# Nanobody mutations against a calponin-homology domain

The target was a calponin-homology (CH) domain-containing protein from Bilateria.

Target sequence: MTLGMIWTIILRFAIQDISVEETSAKEGLLLWCQRKTAPYRNVNVQNFHTSWKDGLALCALIHRHRPDLIDYAKLRKDDPIGNLNTAFEVAEKYLDIPKMLDAEDIVNTPKPDEKAIMTYVSCFYHAFAGAELTSTR

Starting nanobody, numbered sequentially rather than by an antibody scheme: QVQLVESGGGLVQPGGSLRLSCVASGFPVSLAMMNWFRQAPGKEREFVAGVLGILGLTYYADSVKGRFTVSRDDAKNTVYLQMNSLKPEDTGVYYCKRSIYYGYPSLWGQGTQVTVSS

Structure prediction before any mutation:
């Protein structure tokens, strides 16, 4: 079973207004991230490494689905450690996503580990896709 | 009934191994985020390892990386934690947890005791 088939199935259940084509799991997750963060002008997700270093993409994913959990308007691009830790704390407490990344490591690594970031972002997809399927906001 | 039942804990000497099992009922583990947590006496529960959904992506706390392996048998609806090179600081009650699942609240097992002592 290919990764593309698995992510196509997952995306179909969670994102009904996206054209469902057979795409790789990585490309499908990236498209989902881009779509969900599209309203956020300071967020431009292009990959699963450098695009996530300032923490705003993670905060935007959370705010898009749970605007009550993050005061996004007060976040600043020049505080990447603060932004990342805000996302990590909120995800752990409210979304049951364990802390598996270190903000200092992400900020201090020129190209953070793509597999680690993709794994962590997949946890958000799972959390939010499930909520969208069982309840509407 | 939706539940998680852990087993496989026990008393082991440092350097030994144990394999924990978590049998899930009422939902497929293959669609869930399944995590292991542990709690030492007087401390808060801490994340140990987990496995995510259809892709079976695994992730670990730094303190156990390279020593512990999480795995899953979808046919038995069971999650495993293989613990190798055990240390006294690994002592605690080990809990299986399903994170929030399709809008349903998180679910904890009752726990299984692991004691590592010489």
């Amino acid at each position: 079973m290919t990764l593309g088939m698995i992510w196509t199935i997952i995306l179909r259940f969670a994102i009904q207004d996206i054209s469902v084509e057979e795409t790789s799991a990585k490309e499908g997750l990236l498209l989902w991230c881009q779509r969900k963060t599209a309203p956020y002008r300071n967020v431009n997700v292009q990959n699963f490494h450098t695009s996530w270093k300032d923490g705003l993409a993670l905060c935007a994913l959370i705010h898009r689905h749970r605007p009550d959990l993050i005061d996004y308007a007060k976040l600043r691009k020049d505080d990447p450690i603060g932004n990342l830790n805000t996302a990590f704390e909120v995800a752990e407490k409210y979304l049951d996503i364990p802390k598996m990344l270190d903000a200092e490591d992400i900020v201090n690594t020129p190209k953070p580990d793509e597999k680690a970031i993709m794994t962590y972002v997949s946890c958000f997809y799972h959390a939010f896709a499930g909520a969208e399927l069982t309840s509407t906001r | 009934q939706v539940q998680l039942v852990e087993s496989g804990g026990g008393l082991v000497q440092p350097g030994g191994s144990l394999r924990l099992s978590c049998v899930a009922s009422g939902f497929p583990v293959s669609l869930a985020m399944m995590n292991w947590f542990r709690q030492a006496p007087g401390k808060e529960r801490e994340f140990v390892a987990g496995v995510l959904g259809i892709l079976g992506l695994t992730y670990y706390a730094d303190s156990v990386k390279g020593r512990f392996t999480v795995s899953r048998d979808d046919a038995k609806n069971t999650v495993y934690l293989q613990m190798n090179s055990l240390k006294p600081e690994d002592t605690g009650v080990y809990y299986c947890k399903r994170s929030i699942y399709y809008g349903y609240p998180s679910l904890w097992g009752q726990g299984t005791q692991v004691t590592v002592s010489s």

The structures and outcomes described here came from a prediction model, and no binding was measured.

## Y102H

The first variant, Y102H in the nanobody's CDR3, scored below the starting design. The tyrosine had rested against target G130 and L133, but with histidine the complex could not be placed with confidence, leaving no new contacts to compare. The smaller, more polar ring may have covered that patch less well in the starting pose. The starting design remained the template.

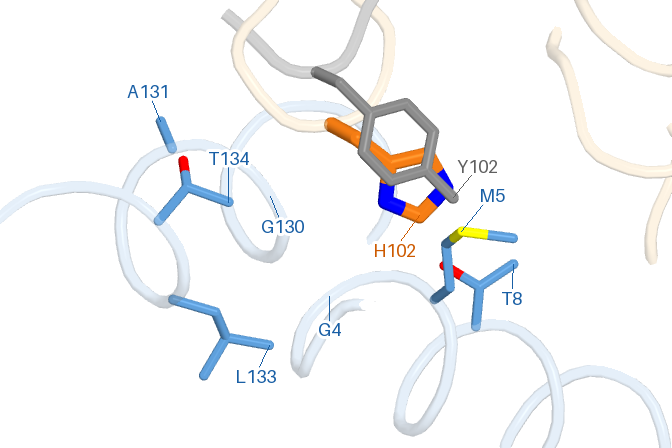
Y102H near target G130, A131 and L133, with the old side chain in gray, the new one in orange and target residues in blue. Each close-up shows one of several predicted models, with close polar atoms joined by dashes; the text follows the consensus of the predictions, so the two can differ.

## S30R

Replacing serine with arginine in CDR1, S30R, was predicted to weaken binding. The serine had no consistent partner on the target, and the arginine variant had no reliable pose. A long, charged side chain is a considerable change from serine, but the contacts did not explain the decline. The mutation was dropped.

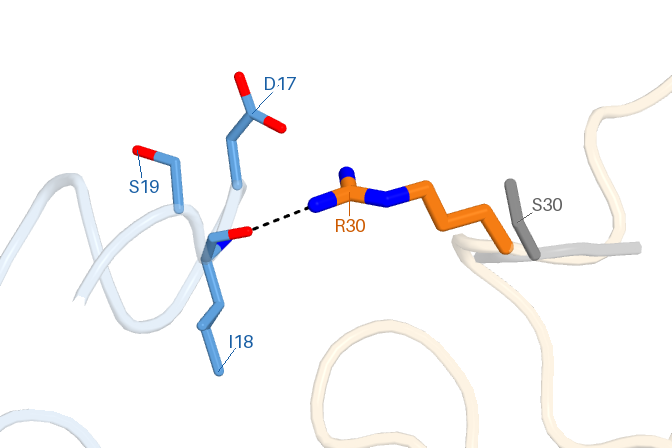
S30R with target D17, I18 and S19.

## L55G

L55G, in CDR2, was inferior to the template by the score. The leucine had made no stable contact with the target, yet the binding mode became uncertain without it. Glycine removes the side chain and gives the backbone more freedom, so the cost may have lain in the shape of the loop. Leucine was retained.

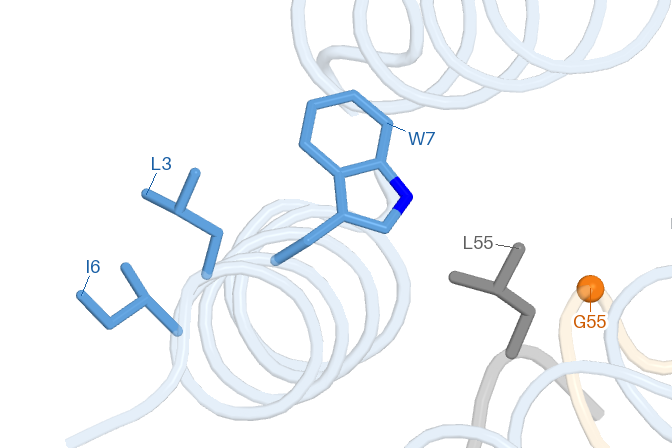
L55G alongside target L3, I6 and W7.

## I54T

At the neighboring CDR2 position, I54T scored above the template. The isoleucine had lacked a regular contact, whereas the threonine grazed target I10 and the nanobody shifted its pose. Threonine keeps the branched shape of isoleucine in a smaller, more polar side chain, which may have suited the margin of the interface. So light a touch hardly explained the gain, and the repositioning may have mattered more. The I54T variant became the template.

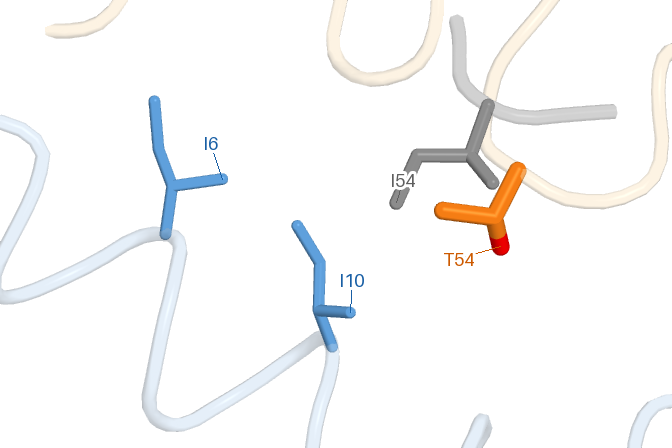
I54T with target I6 and I10.

## T54F

With phenylalanine at the same position, T54F scored far below the new template. In place of the threonine's glancing contact with target I10, there was no dependable docking arrangement at all. Threonine had now outscored two larger, hydrophobic residues, which suggested that this site had limited room or preferred some polarity. Threonine stayed.

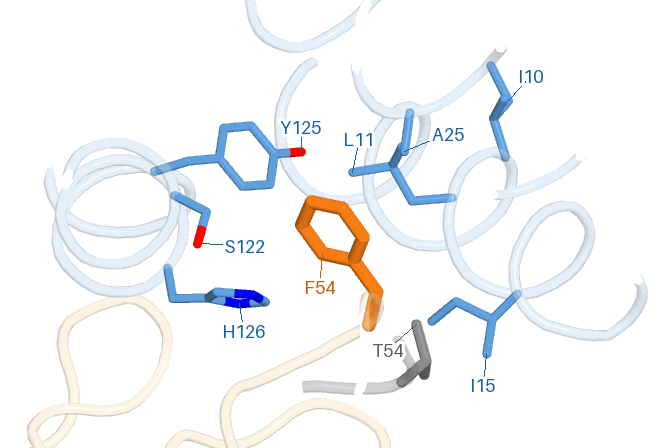
T54F among target I10, L11, I15, Y125 and H126.

## Y59F

The CDR2 mutation Y59F was predicted to weaken binding greatly. The tyrosine had packed against target M100, in a loop, and T119, in a helix; the phenylalanine variant could not be docked with confidence. Only the hydroxyl group differed, and it had shown no hydrogen bond to the target, so the contacts did not account for a loss this large. The hydroxyl may have helped to orient the ring or kept its edge compatible with water. The template kept its tyrosine.

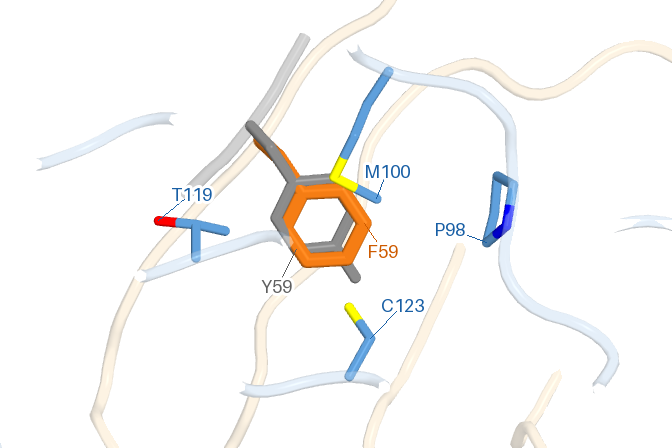
Y59F with target P98, M100, T119 and C123.

## L31N

L31N, in CDR1, was far inferior by the score. The leucine's backbone had hydrogen-bonded to target H126 in the starting design, but in the current template this residue lay against target I10. With asparagine, the prediction settled on no clear pose. An amide is a poor partner for an aliphatic side chain, and the loss of that hydrophobic pairing was a plausible cause. The mutation was not carried forward.

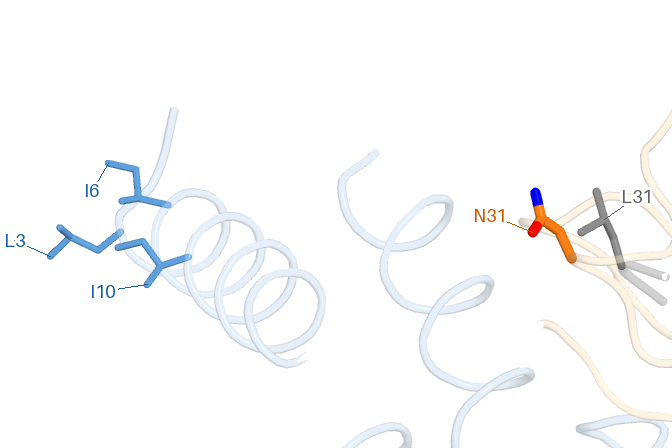
L31N beside target L3, I6 and I10.

## S99K

Lysine in CDR3, as S99K, scored well below the template, a large loss. The serine had sat against target D96 and hydrogen-bonded to its backbone, while the lysine variant gave no trustworthy pose. A positive charge near an aspartate might look attractive, but nanobody K97 already formed a salt bridge with that residue in the starting design. The position probably needed a short side chain that could bond to the backbone at close range. Serine was kept.

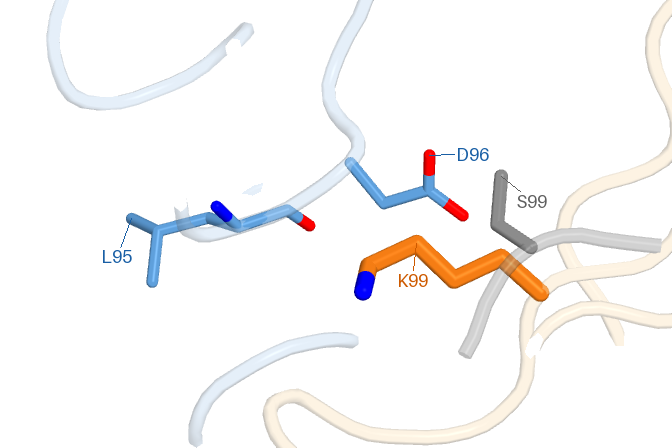
S99K with target L95 and D96, the variant laid onto the earlier design's pose.

## L57N

A large weakening of binding was predicted for L57N in CDR2. The leucine had leaned on T119 of the target helix, and after the mutation the nanobody's placement was uncertain. Asparagine is close to leucine in size and branches at the same point, which suggested that the contact depended on a nonpolar surface as well as on shape. The template was unchanged.

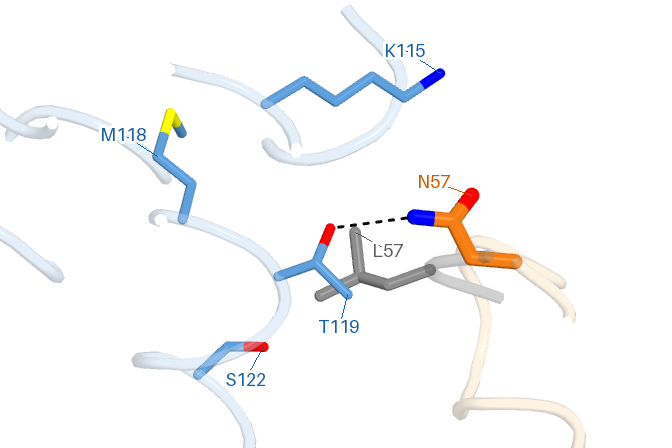
L57N with target K115, M118, T119 and S122.

## I100S

The CDR3 mutation I100S was superior to the template by the score. The isoleucine had packed against target D96 and hydrogen-bonded to it through the nanobody backbone. Serine preserved both interactions and added a hydrogen bond from its own side chain, a hydroxyl being a natural partner for an aspartate.

The pose also shifted, bringing nanobody M33 against target I97 and P98, and nanobody Y101 against target G130. The benefit could have come from both the new bond and this wider packing. I54T/I100S became the template.

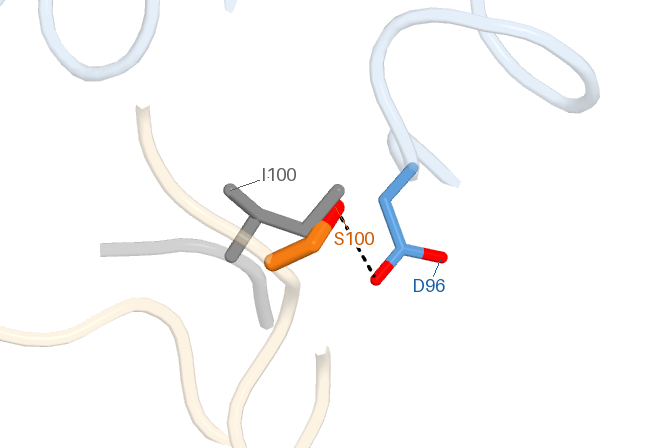
I100S and target D96.

## S30R revisited

On this template, S30R scored about level with its parent. The pose moved, but neither serine nor arginine held a lasting contact with the target. The earlier penalty did not recur, perhaps because the interface was now better anchored elsewhere. Arginine had offered no advantage in either setting, and serine remained.

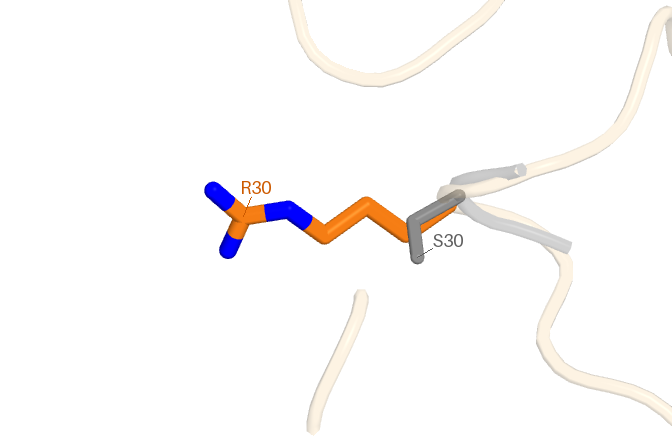
S30R, with no target residue close enough to be drawn.

## L57G

Removing a CDR2 side chain with L57G left the variant far inferior by the score. Where leucine had packed against target T119, glycine only brushed it. The nanobody shifted and lost two more distant contacts, those of its M33 with target P98 and its Y101 with target G130. Together with L57N, this suggested that a sizeable nonpolar side chain here helped to seat the whole interface. Leucine was retained.

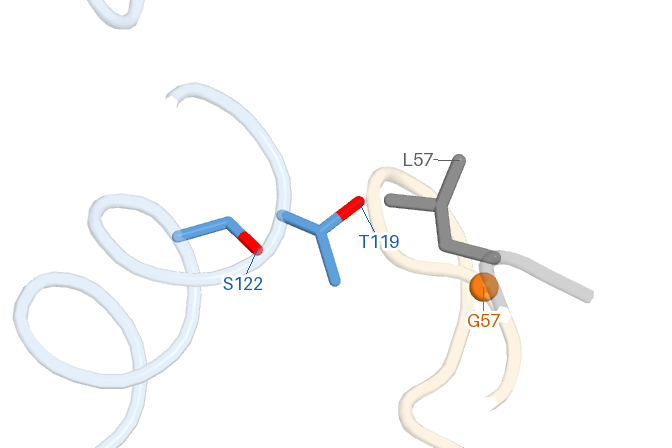
L57G with target T119 and S122.

## L55T

L55T, also in CDR2, was predicted to weaken binding. In this template the leucine lightly touched target E21 and A25; the threonine kept no steady contact, and the pose changed. Glycine had scored lower here even when the leucine had no regular partner, so those faint contacts were unlikely to be the whole explanation. Leucine may have supported the conformation of CDR2, and it stayed in the template.

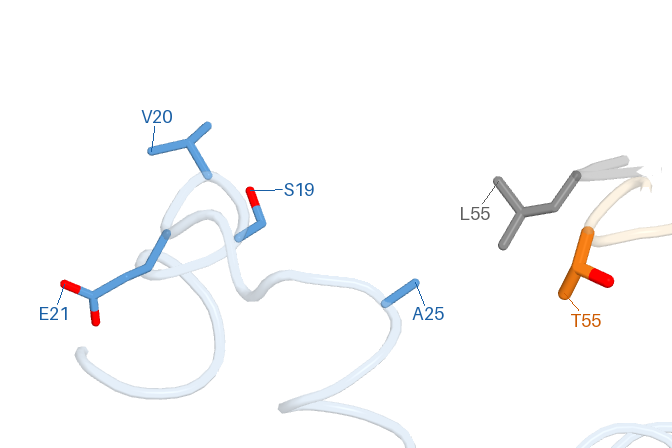
L55T near target S19, V20, E21 and A25.

## Y102H revisited

Introduced into I54T/I100S, Y102H scored above the template. By this stage the CDR3 tyrosine packed only against target A131. Histidine packed against both G130 and A131 and formed hydrogen bonds to the target backbone at A127 and A131. Its compact ring, whose nitrogens can donate or accept hydrogen bonds, appeared well suited to this stretch of helix, where small side chains leave the backbone accessible.

The same mutation had lowered the score of the starting design. The pose had shifted twice since then, which probably gave the histidine different surroundings, although the variants did not separate the roles of I54T and I100S in this. I54T/I100S/Y102H became the template.

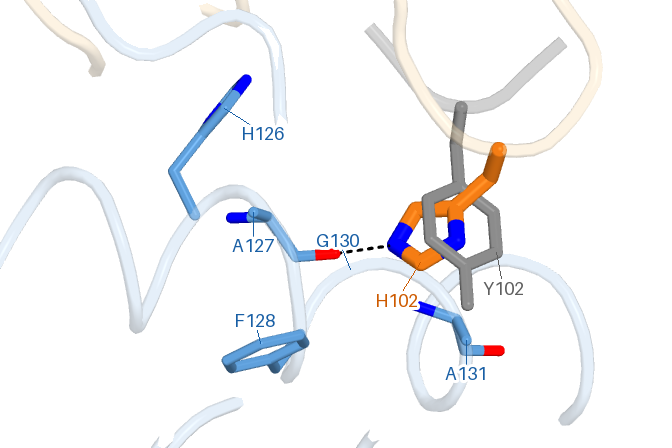
Y102H with target H126, A127, F128, G130 and A131.

## L57V

The conservative CDR2 mutation L57V was inferior by the score. Valine still packed against target T119, as leucine had, but the pose shifted. The loss was milder than those seen with asparagine and glycine on earlier templates. A nonpolar side chain thus seemed to do part of the job, with the extra reach of leucine giving the better fit. The mutation was dropped.

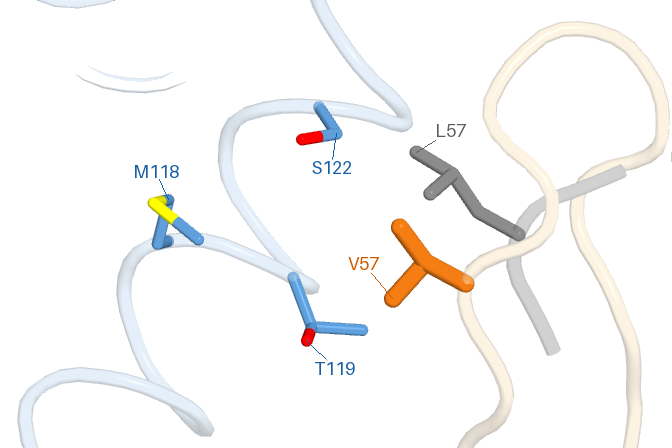
L57V against target M118, T119 and S122.

## L52Y

For L52Y in CDR2, the predicted binding was much weaker. The leucine had nestled against S122, C123 and H126 on the target helix. Tyrosine kept C123 but exchanged the other two for target M100 and T119, and the pose changed.

Nanobody Y59 gained a hydrogen bond to the backbone of target M100 but lost its packing with target T119. Nanobody M33 also parted from target I97, and nanobody H102 lost its bond to the backbone of target A127. The ring was probably too large for the leucine's site, and one new hydrogen bond did not make up for the disruption. The template stood.

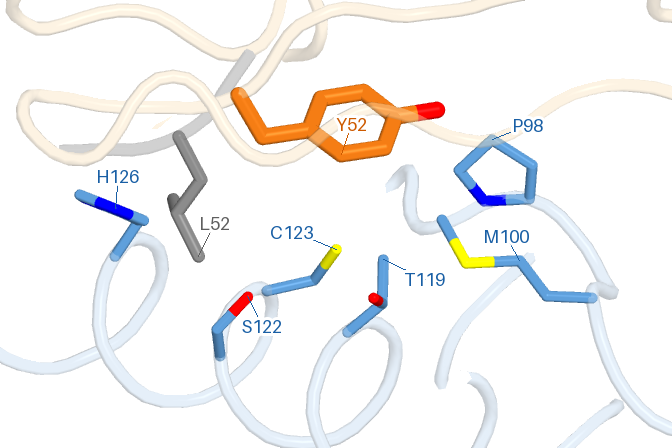
L52Y among target M100, T119, S122, C123 and H126.

## Y101F

Y101F, in CDR3, left the score essentially unchanged. The tyrosine had packed against target H126 and G130 and hydrogen-bonded to the G130 backbone, whereas phenylalanine kept only the H126 contact. The ring's packing against the histidine therefore seemed to matter more than the bond to G130. Unlike that of nanobody Y59, this hydroxyl appeared dispensable, but removing it brought no gain and tyrosine was kept.

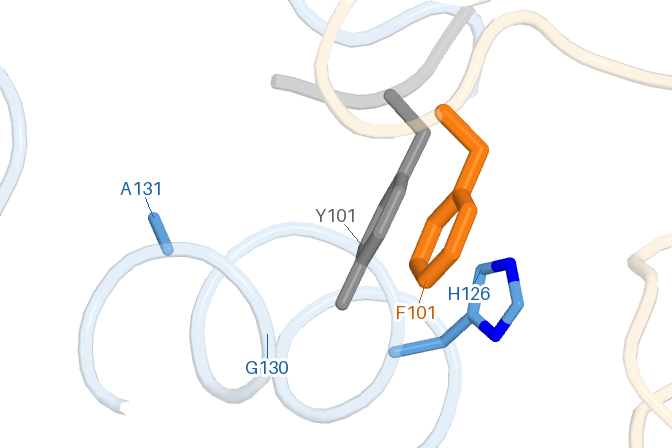
Y101F with target H126, G130 and A131.

## L52S

With serine in CDR2, L52S scored far below the template. The leucine's packing against target S122, C123 and H126 gave way to a complex with no well-defined pose. Serine was probably too small and polar to fill the site. Since the larger tyrosine had also fared badly, the position appeared to call for a hydrophobic side chain of intermediate size, and leucine was retained.

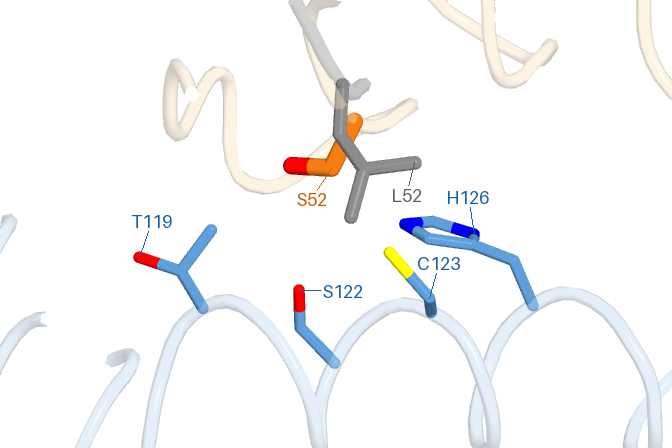
L52S with target T119, S122, C123 and H126.

## The final design

The best design overall was I54T/I100S/Y102H. It scored far above the starting nanobody, and its interface was predicted with confidence.

Final sequence: QVQLVESGGGLVQPGGSLRLSCVASGFPVSLAMMNWFRQAPGKEREFVAGVLGTLGLTYYADSVKGRFTVSRDDAKNTVYLQMNSLKPEDTGVYYCKRSSYHGYPSLWGQGTQVTVSS

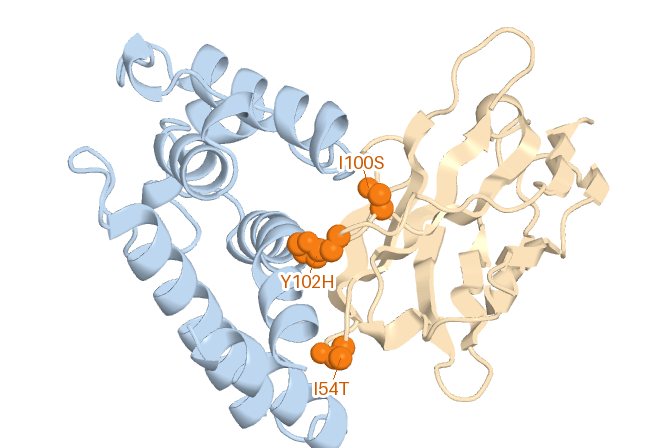
The whole final complex, with the target in pale blue, the nanobody in pale orange and the side chains changed by I54T/I100S/Y102H as orange spheres.

## What this target wants from a binder

The predictions favored a binder that gripped both the target loop from D96 to M100 and the helical surface from T119 to A131. Target D96 was the polar anchor, forming a salt bridge with nanobody K97 and hydrogen bonds through its backbone to nanobody S99 and through the backbone and side chain of nanobody S100. Small hydroxyl-bearing residues were preferred at nanobody positions 99 and 100, over lysine and isoleucine respectively.

Along the helix, the favored packing came from leucine: nanobody L52 against target S122, C123 and H126, and nanobody L57 against target T119. Nanobody Y59 spanned target M100 and T119 and scored much better with its hydroxyl. Nanobody M33 covered target I97 and C123, and framework F47 covered target P98, though neither was varied. Farther along, either aromatic residue tested at nanobody position 101 served against target H126. Histidine at nanobody position 102 was favored for bonding to the target backbone at A127 and A131, but only after the earlier mutations were in place.

At the nanobody's margins, the predictions preferred threonine at 54 and leucine at 31 and 55, with nothing gained from arginine at 30. They argued against bulky rings at 52 and 54, a long charged side chain at 99, and smaller or more polar replacements for the leucines that packed against the target helix.